Biochemist: The target is a dinitrogenase iron-molybdenum cofactor biosynthesis protein from the Asgard group.

Target sequence: MKIAVSAMGNTLQDSIDPRFGRCAQFLIINTNDHSFKRIQNPGIAEGHGAGIVAAQAVINEGVDAVISGNYGPNAYRTLIAANIQLYQGTGSIIDNVKKLEANQLPMVKSPGSAHVGLGGRGAGRGGGRGGGRGGGRRNY

Starting minibinder sequence: SKEEIYEQIYILMSNMIQSMPEKERKKLKKIAKKFKKALKKGSDKKKFIKIFKEFMKAAKGLSKHQRKFLKYILKQLEKVD

This is the structural model for those sequences.
Amino acid sequence: MKIAVSAMGNTLQDSIDPRFGRCAQFLIINTNDHSFKRIQNPGIAEGHGAGIVAAQAVINEGVDAVISGNYGPNAYRTLIAANIQLYQGTGSIIDNVKKLEANQLPMVKSPGSAHVGLGGRGAGRGGGRGGGRGGGRRNY
Amino acid sequence: SKEEIYEQIYILMSNMIQSMPEKERKKLKKIAKKFKKALKKGSDKKKFIKIFKEFMKAAKGLSKHQRKFLKYILKQLEKVD
Repeated sequence: MKIAVSAMGNTLQDSIDPRFGRCAQFLIINTNDHSFKRIQNPGIAEGHGAGIVAAQAVINEGVDAVISGNYGPNAYRTLIAANIQLYQGTGSIIDNVKKLEANQLPMVKSPGSAHVGLGGRGAGRGGGRGGGRGGGRRNY
Repeated sequence: SKEEIYEQIYILMSNMIQSMPEKERKKLKKIAKKFKKALKKGSDKKKFIKIFKEFMKAAKGLSKHQRKFLKYILKQLEKVD
């Protein structure tokens, strides 16, 4: 399947950029063979609507799923409306791609799922602190 | 502001055109130009909705995800004001 990953760098060994709407770039990855290309995130240039512009960019690439850390409400609603599967990941891109292939990567259920991720209630887990942003931002 | 929303929609239309086959772009650019002119004239929401629906109808080579995206944008346009 084809997926988009918000990326801090140019390769699969680099880290996920936790910001979907304002990430440095996207890697467009074929999970069958791990072949990939890089695209610039046009959302970076947007004052408002960064999230929706970024969402459109990955939609236009023909992806079925996205891996990122945090989805703003505009990005989330846009991607869900376009029937894109949303996943949350941290750390190395290749590790998260392999977790997705193994069905071991958590799906995003709502805007700011790091806040929803508070369902992992273990002491010291930092479930809601791990990169979630409050849902108060309207223009990611 | 309403103007910012319409400007954002114009940007999204322009980005969609770039994703289309070259032979379709001329017609779609012409429709997007109507949207930009309506923005410069301060047209009402009904004008923008009409033009956007024309754009969606003219865009033949859209993927399933791209078509759902445009439907979502139309819903947002209908909610302005």

Structural biologist: All the structures and binding effects we discuss are computed predictions rather than measurements.

Biochemist: What does H65K/Y72F do to the starting binder?

Structural biologist: It is predicted to bind much more weakly, so the starting design remains the current lead. Binder H65 originally hydrogen-bonds to the backbone of target A82 and rests against N83 and I84, while binder Y72 lies on target R77, T78 and A81. The edits remove an imidazole ring and a hydroxyl, but the new design cannot be placed reliably, so neither loss can be singled out.

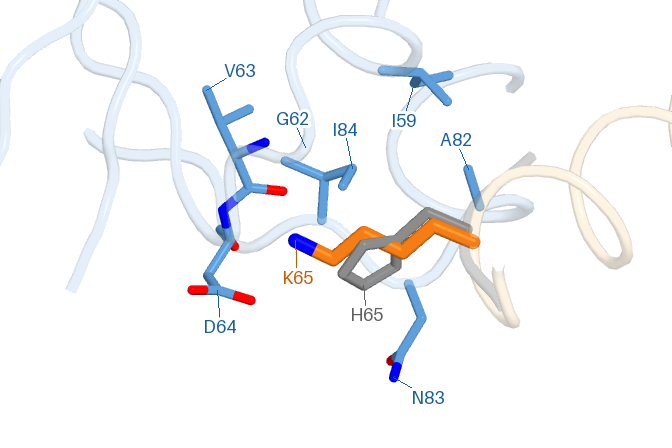
Binder edit H65K overlaid on the earlier pose, with the old side chain gray, the new one orange and target residues, including A82, N83 and I84, blue. Throughout, dashed lines are the polar contacts of just the one model drawn; the description keeps to bonds found in a majority of the models.

Biochemist: How does L12I/K68L fare?

Structural biologist: This design is predicted to bind more tightly and becomes the current lead. Binder I12 keeps leucine's contacts with target I52 and Q56, including a backbone hydrogen bond to Q56, but gives up V53. Binder L68 touches target A82, where lysine also reached N83. Elsewhere, binder Q8 gains a hydrogen bond to the target's G49 backbone, and binder F69 reaches target I52. Leucine may suit alanine's methyl group better than lysine does, though the gain belongs to the pair.

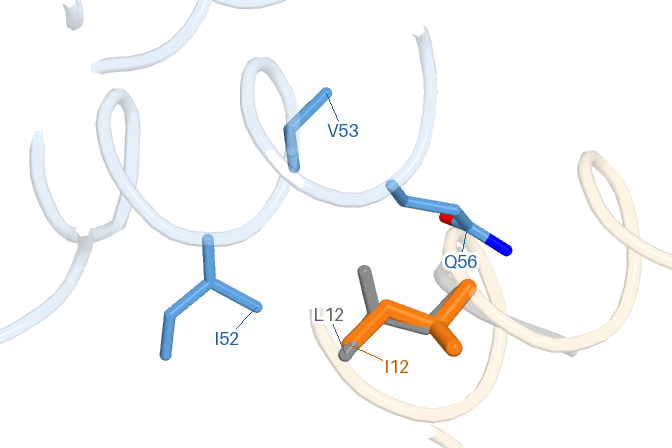
Binder edit L12I beside target I52, V53 and Q56.

Biochemist: What about I11Y/Q66M?

Structural biologist: The prediction is much weaker binding, and neither edit is kept. Binder I11 only grazes target E46, whereas tyrosine hydrogen-bonds to it and also meets V53. Binder M66 lies against target I59 and N60 but loses glutamine's hydrogen bond to N60. The bond from binder Q8 to target G49 also goes, as does binder S19's contact with target N60. These losses may outweigh whatever tyrosine adds.

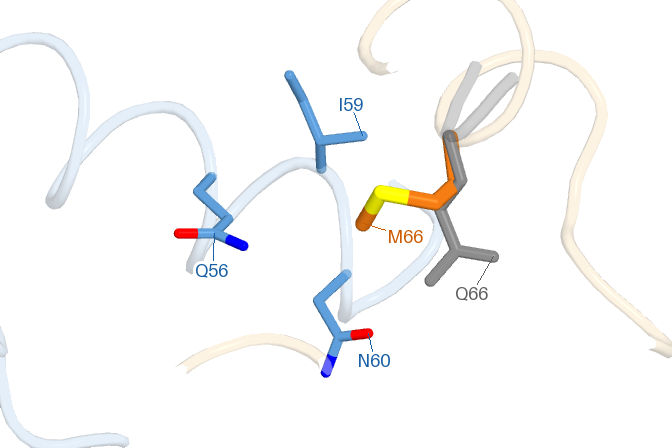
Binder edit Q66M with target Q56, I59 and N60.

Biochemist: And Q8L/H65K?

Structural biologist: It is predicted to bind more tightly, so both edits join L12I/K68L in the current lead. Binder L8 replaces the hydrogen bond to target G49 with nonpolar packing. Binder H65 had bonded to target D64 and the A82 backbone while touching N83 and I84; lysine instead bonds to the N83 backbone. Since H65K is acceptable here, suspicion for the earlier loss shifts toward Y72F, although the surrounding sequence differs.

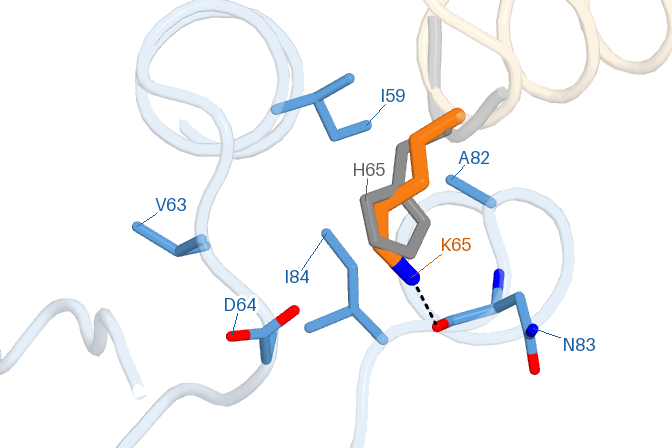
Binder edit H65K near target D64, A82, N83 and I84.

Biochemist: What happens with I11T/I12L?

Structural biologist: Predicted binding is about the same, and the current lead stays. Binder position 11 only brushes target E46 with either side chain. Binder L12 regains target V53 while keeping I52 and Q56, suggesting that both leucine and isoleucine fit this largely nonpolar patch.

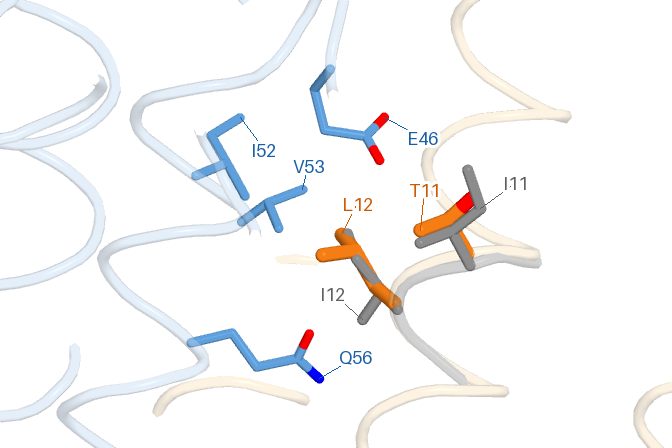
Binder edits I11T/I12L with target E46, I52, V53 and Q56.

Biochemist: How does N15H/F69Q compare?

Structural biologist: This one is predicted to bind far more weakly and is set aside. Binder F69 spans target I52, Q56, I59 and T78. Glutamine hydrogen-bonds to target Q56 and meets I59, A81 and A82, with a backbone bond to A81, but leaves I52 and T78. Binder H15 engages target V53, Q56 and N60 more closely than asparagine did. The whole binder shifts, losing its L68 contact with target A82 and its I12 bond to target Q56. Perhaps the phenyl ring helps set the binder's position.

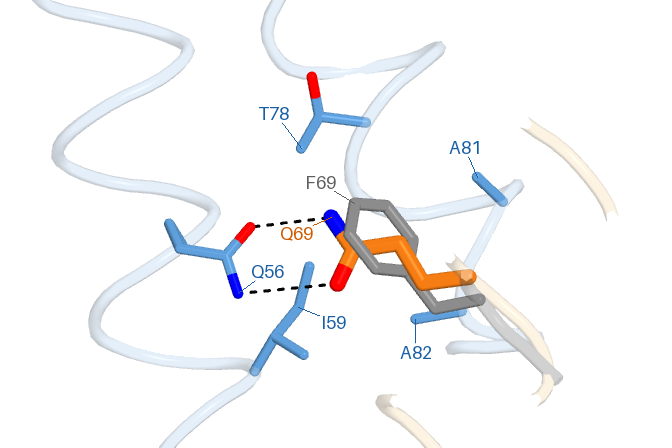
Binder edit F69Q near target Q56, I59, T78, A81 and A82, with the old binder overlaid on the new pose.

Biochemist: What comes of Q66T/F69L?

Structural biologist: Binding is predicted to be much weaker, so the current lead holds. Binder T66 loses the hydrogen bond to target N60 and scarcely reaches I59. Binder L69 keeps target Q56 and I59 but misses I52 and T78. Binder S19 now bonds to target N60, and binder L68 meets target N83, apparently without compensating. Both replacements may be too short, though their effects cannot be separated.

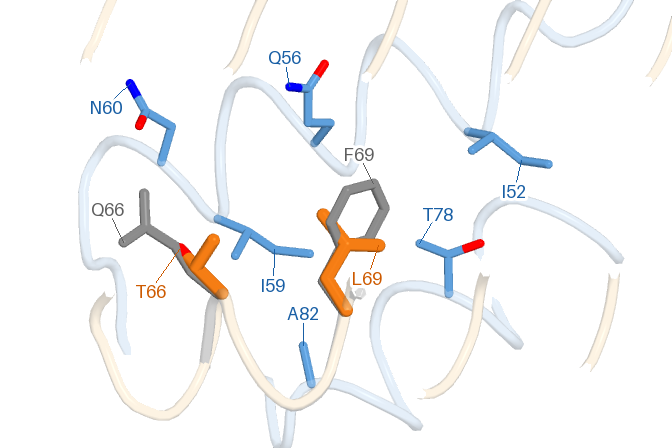
Binder edits Q66T/F69L with target I52, Q56, I59, N60 and T78.

Biochemist: And N15T/F69Y?

Structural biologist: It is predicted to bind much more weakly and is dropped. Binder Y69 keeps all of phenylalanine's partners and adds a hydrogen bond to target Q56. Binder T15 bonds to that same glutamine, which asparagine only skimmed, and binder M16 settles against it too. The contacts do not explain the loss.

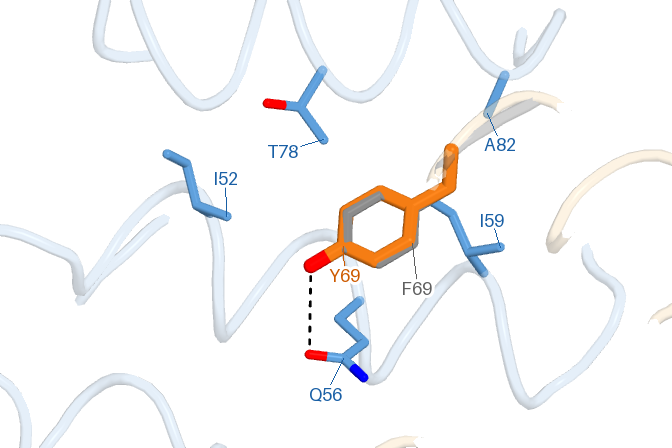
Binder edit F69Y among target I52, Q56, I59 and T78.

Biochemist: What does K65L/Q66T give?

Structural biologist: Much weaker predicted binding, leaving the current lead in place. Binder K65 and Q66 hydrogen-bond to the target's N83 backbone and N60, respectively. Leucine's side chain cannot form such a bond, and threonine has less reach than glutamine. Losing both links is a plausible cause, but there is no dependable model of the new complex.

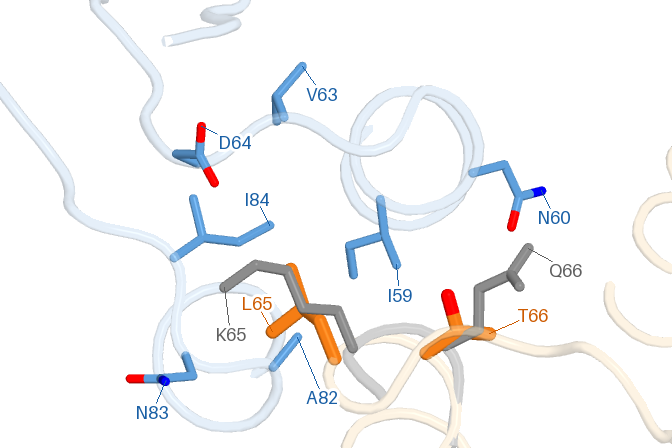
Binder edits K65L/Q66T overlaid on the earlier pose near target N60, D64 and N83.

Biochemist: How about E4H/K65F?

Structural biologist: That design is predicted to bind far more weakly and is not kept. In the current lead, binder E4 rests on target H48, and binder K65 bonds to the backbone of target N83. A phenyl ring has no donor to replace lysine's amine. The new binding arrangement is uncertain, however, and E4H may contribute.

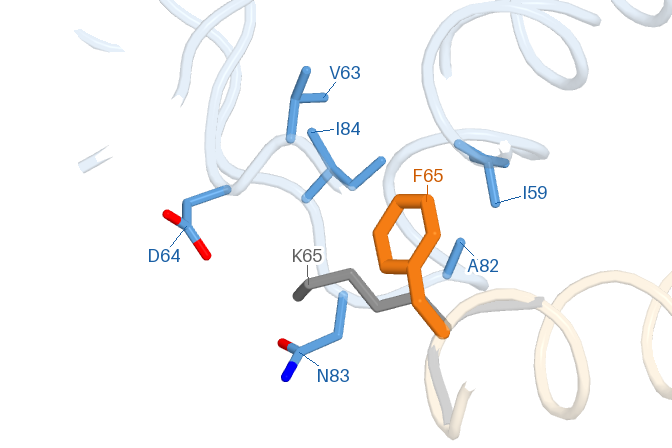
Binder edit K65F overlaid on the earlier pose near target D64, N83 and I84.

Biochemist: What is the result of I12L/L68N?

Structural biologist: Predicted binding is essentially unchanged, so the current lead keeps I12 and L68. Binder L12 again adds target V53 to its contacts. Binder N68 only grazes target A81 and A82, where leucine sat against A82. That packing seems dispensable, at least alongside I12L.

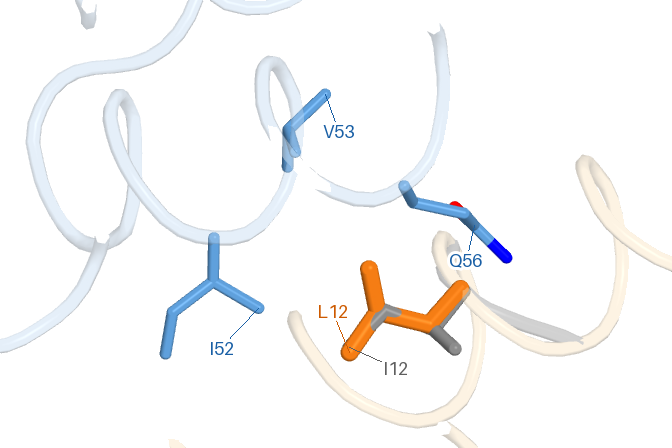
Binder edit I12L beside target I52, V53 and Q56.

Biochemist: And K65I/F69I?

Structural biologist: The pair is predicted to bind much more weakly and is discarded. Isoleucine cannot reproduce binder K65's side-chain bond to target N83, and it probably covers less of target I52, Q56, I59 and T78 than binder F69 does. This is inference from chemistry, because the design has no trustworthy placement.

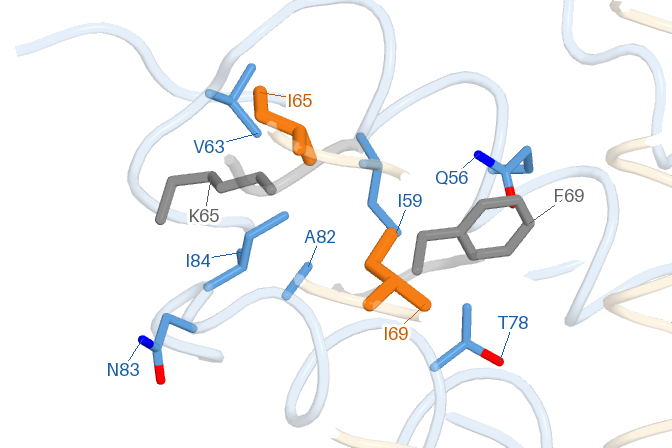
Binder edits K65I/F69I with target Q56, I59, T78 and N83.

Biochemist: Where does E4D/Q66I land?

Structural biologist: It is predicted to bind more weakly, and the current lead stands. Binder D4 touches target H48 just as glutamate does. Binder I66 loses the hydrogen bond to target N60 and makes only glancing contact there and at I59, while binder F69 slips off target I52. The contacts point toward Q66I as the likelier cause.

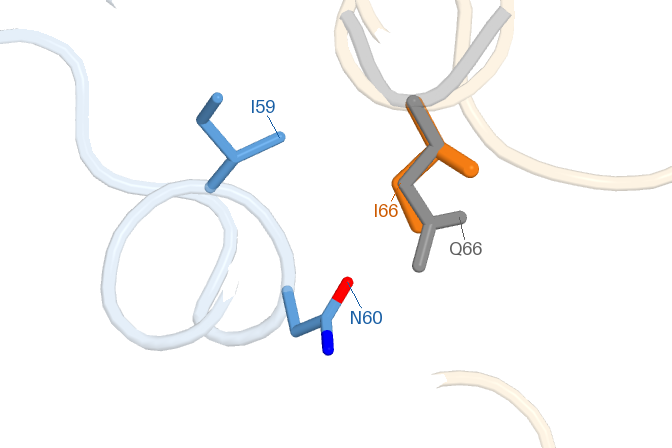
Binder edit Q66I beside target I59 and N60.

Biochemist: What about S19H/K65W?

Structural biologist: Far weaker binding is predicted, so neither edit carries forward. Binder S19 is a small residue against target N60, and binder K65 offers a flexible donor to the target's N83 backbone. Rigid rings might crowd these sites, but the modelled complex is too uncertain to show that.

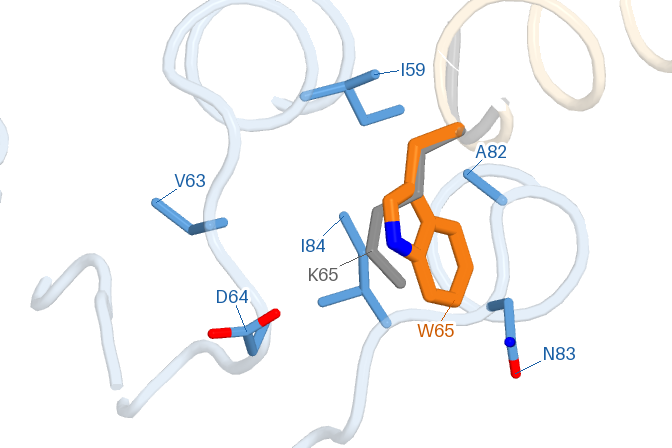
Binder edit K65W overlaid on the earlier pose near target D64, A82 and N83.

Biochemist: How does E4Y/I12L do?

Structural biologist: It is predicted to bind about as tightly as the current lead, which stays. Binder Y4 keeps glutamate's contact with target H48 and adds hydrogen bonds to the H48 and G49 backbone, while binder L12 picks up target V53. The new bonds may merely replace bonds to water, yielding little net benefit.

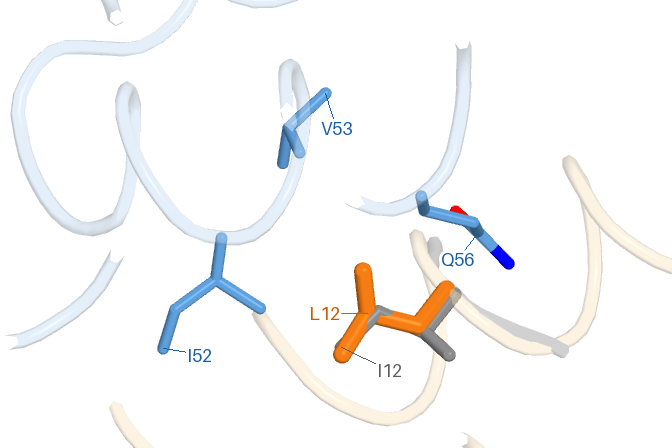
Binder edit I12L with target I52, V53 and Q56.

Biochemist: What follows from E4A/Y72G?

Structural biologist: The design is predicted to bind much more weakly and is set aside. Binder A4 hardly reaches target H48, and glycine at binder position 72 gives up tyrosine's packing across target R77, T78 and A81. Binder K65 trades its bond to target N83 for a salt bridge with D64 and contact with A82, and binder M16 meets target Q56. Removing the broad aromatic surface is probably the main cost, though it is not isolated.

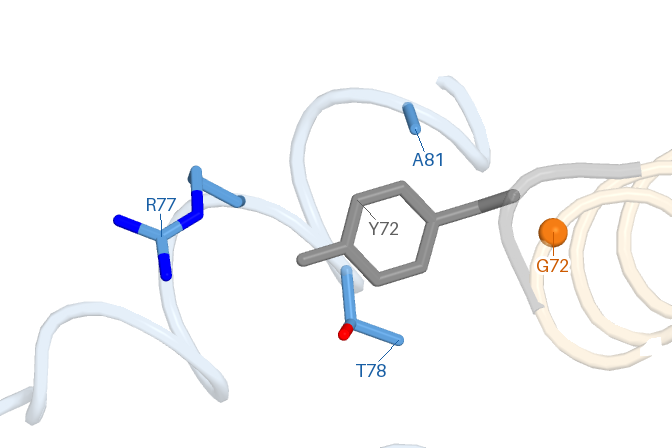
Binder edit Y72G facing target R77, T78 and A81.

Biochemist: And Q18E/S19T?

Structural biologist: There is no appreciable change in predicted binding, and the edits are not adopted. Binder position 18 has no persistent target contact as glutamine or glutamate. Binder T19 rests on target N60 as serine does, so there seems to be room for the extra methyl group.

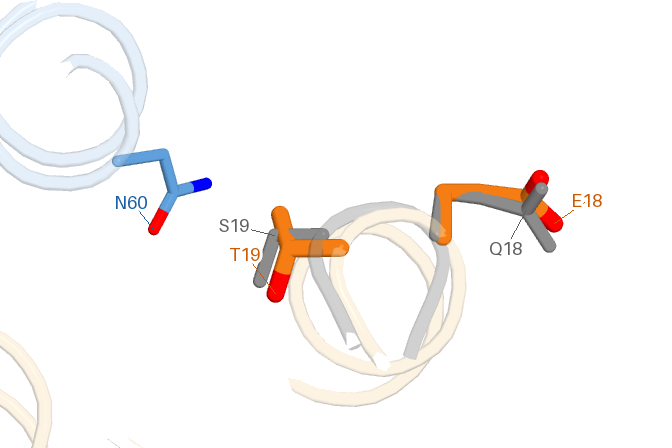
Binder edits Q18E/S19T with target N60.

Biochemist: Which design is best overall?

Structural biologist: The one carrying Q8L/L12I/H65K/K68L. It is predicted to bind much more tightly than the starting binder, with a confidently modelled interface.

Its sequence is: SKEEIYELIYIIMSNMIQSMPEKERKKLKKIAKKFKKALKKGSDKKKFIKIFKEFMKAAKGLSKKQRLFLKYILKQLEKVD

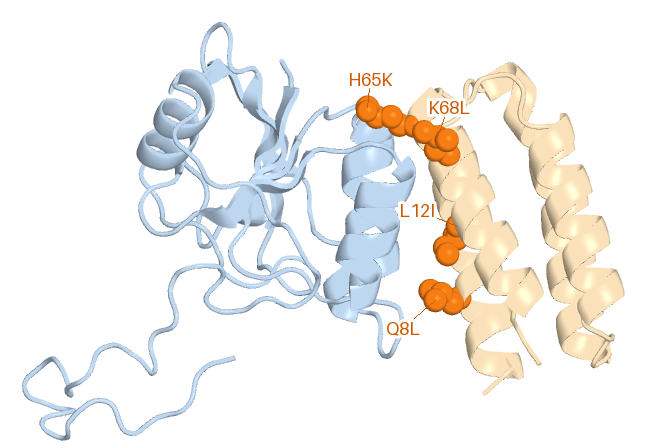
The whole final complex, with the target pale blue, the binder pale orange and the side chains changed from the start as orange spheres.

Biochemist: So what does this target want from a binder?

Structural biologist: The predictions favor nonpolar packing from two binder helices, flanked by long polar side chains. On the fourth helix, they favor phenylalanine at 69 across target I52, Q56, I59 and T78, and tyrosine at 72 against target R77, T78 and A81. Binder Q66 supplies a hydrogen bond to target N60, and binder K65 one to the target's N83 backbone. On the first helix, binder L8 fits against target G49, either isoleucine or leucine at 12 covers target I52 and Q56, and serine or threonine at 19 sits by target N60. Binder positions 4, 18 and 68 appear more forgiving.

The predictions disfavor designs with hydrophobic or bulky aromatic replacements for binder K65, or with any of the tried replacements for binder Q66, F69 or Y72, even conservative ones. Because the edits come in pairs, these preferences are inferred from recurring patterns. Added hydrogen bonds do not reliably improve predicted binding, so preserving the aromatic packing and its neighboring polar links comes first.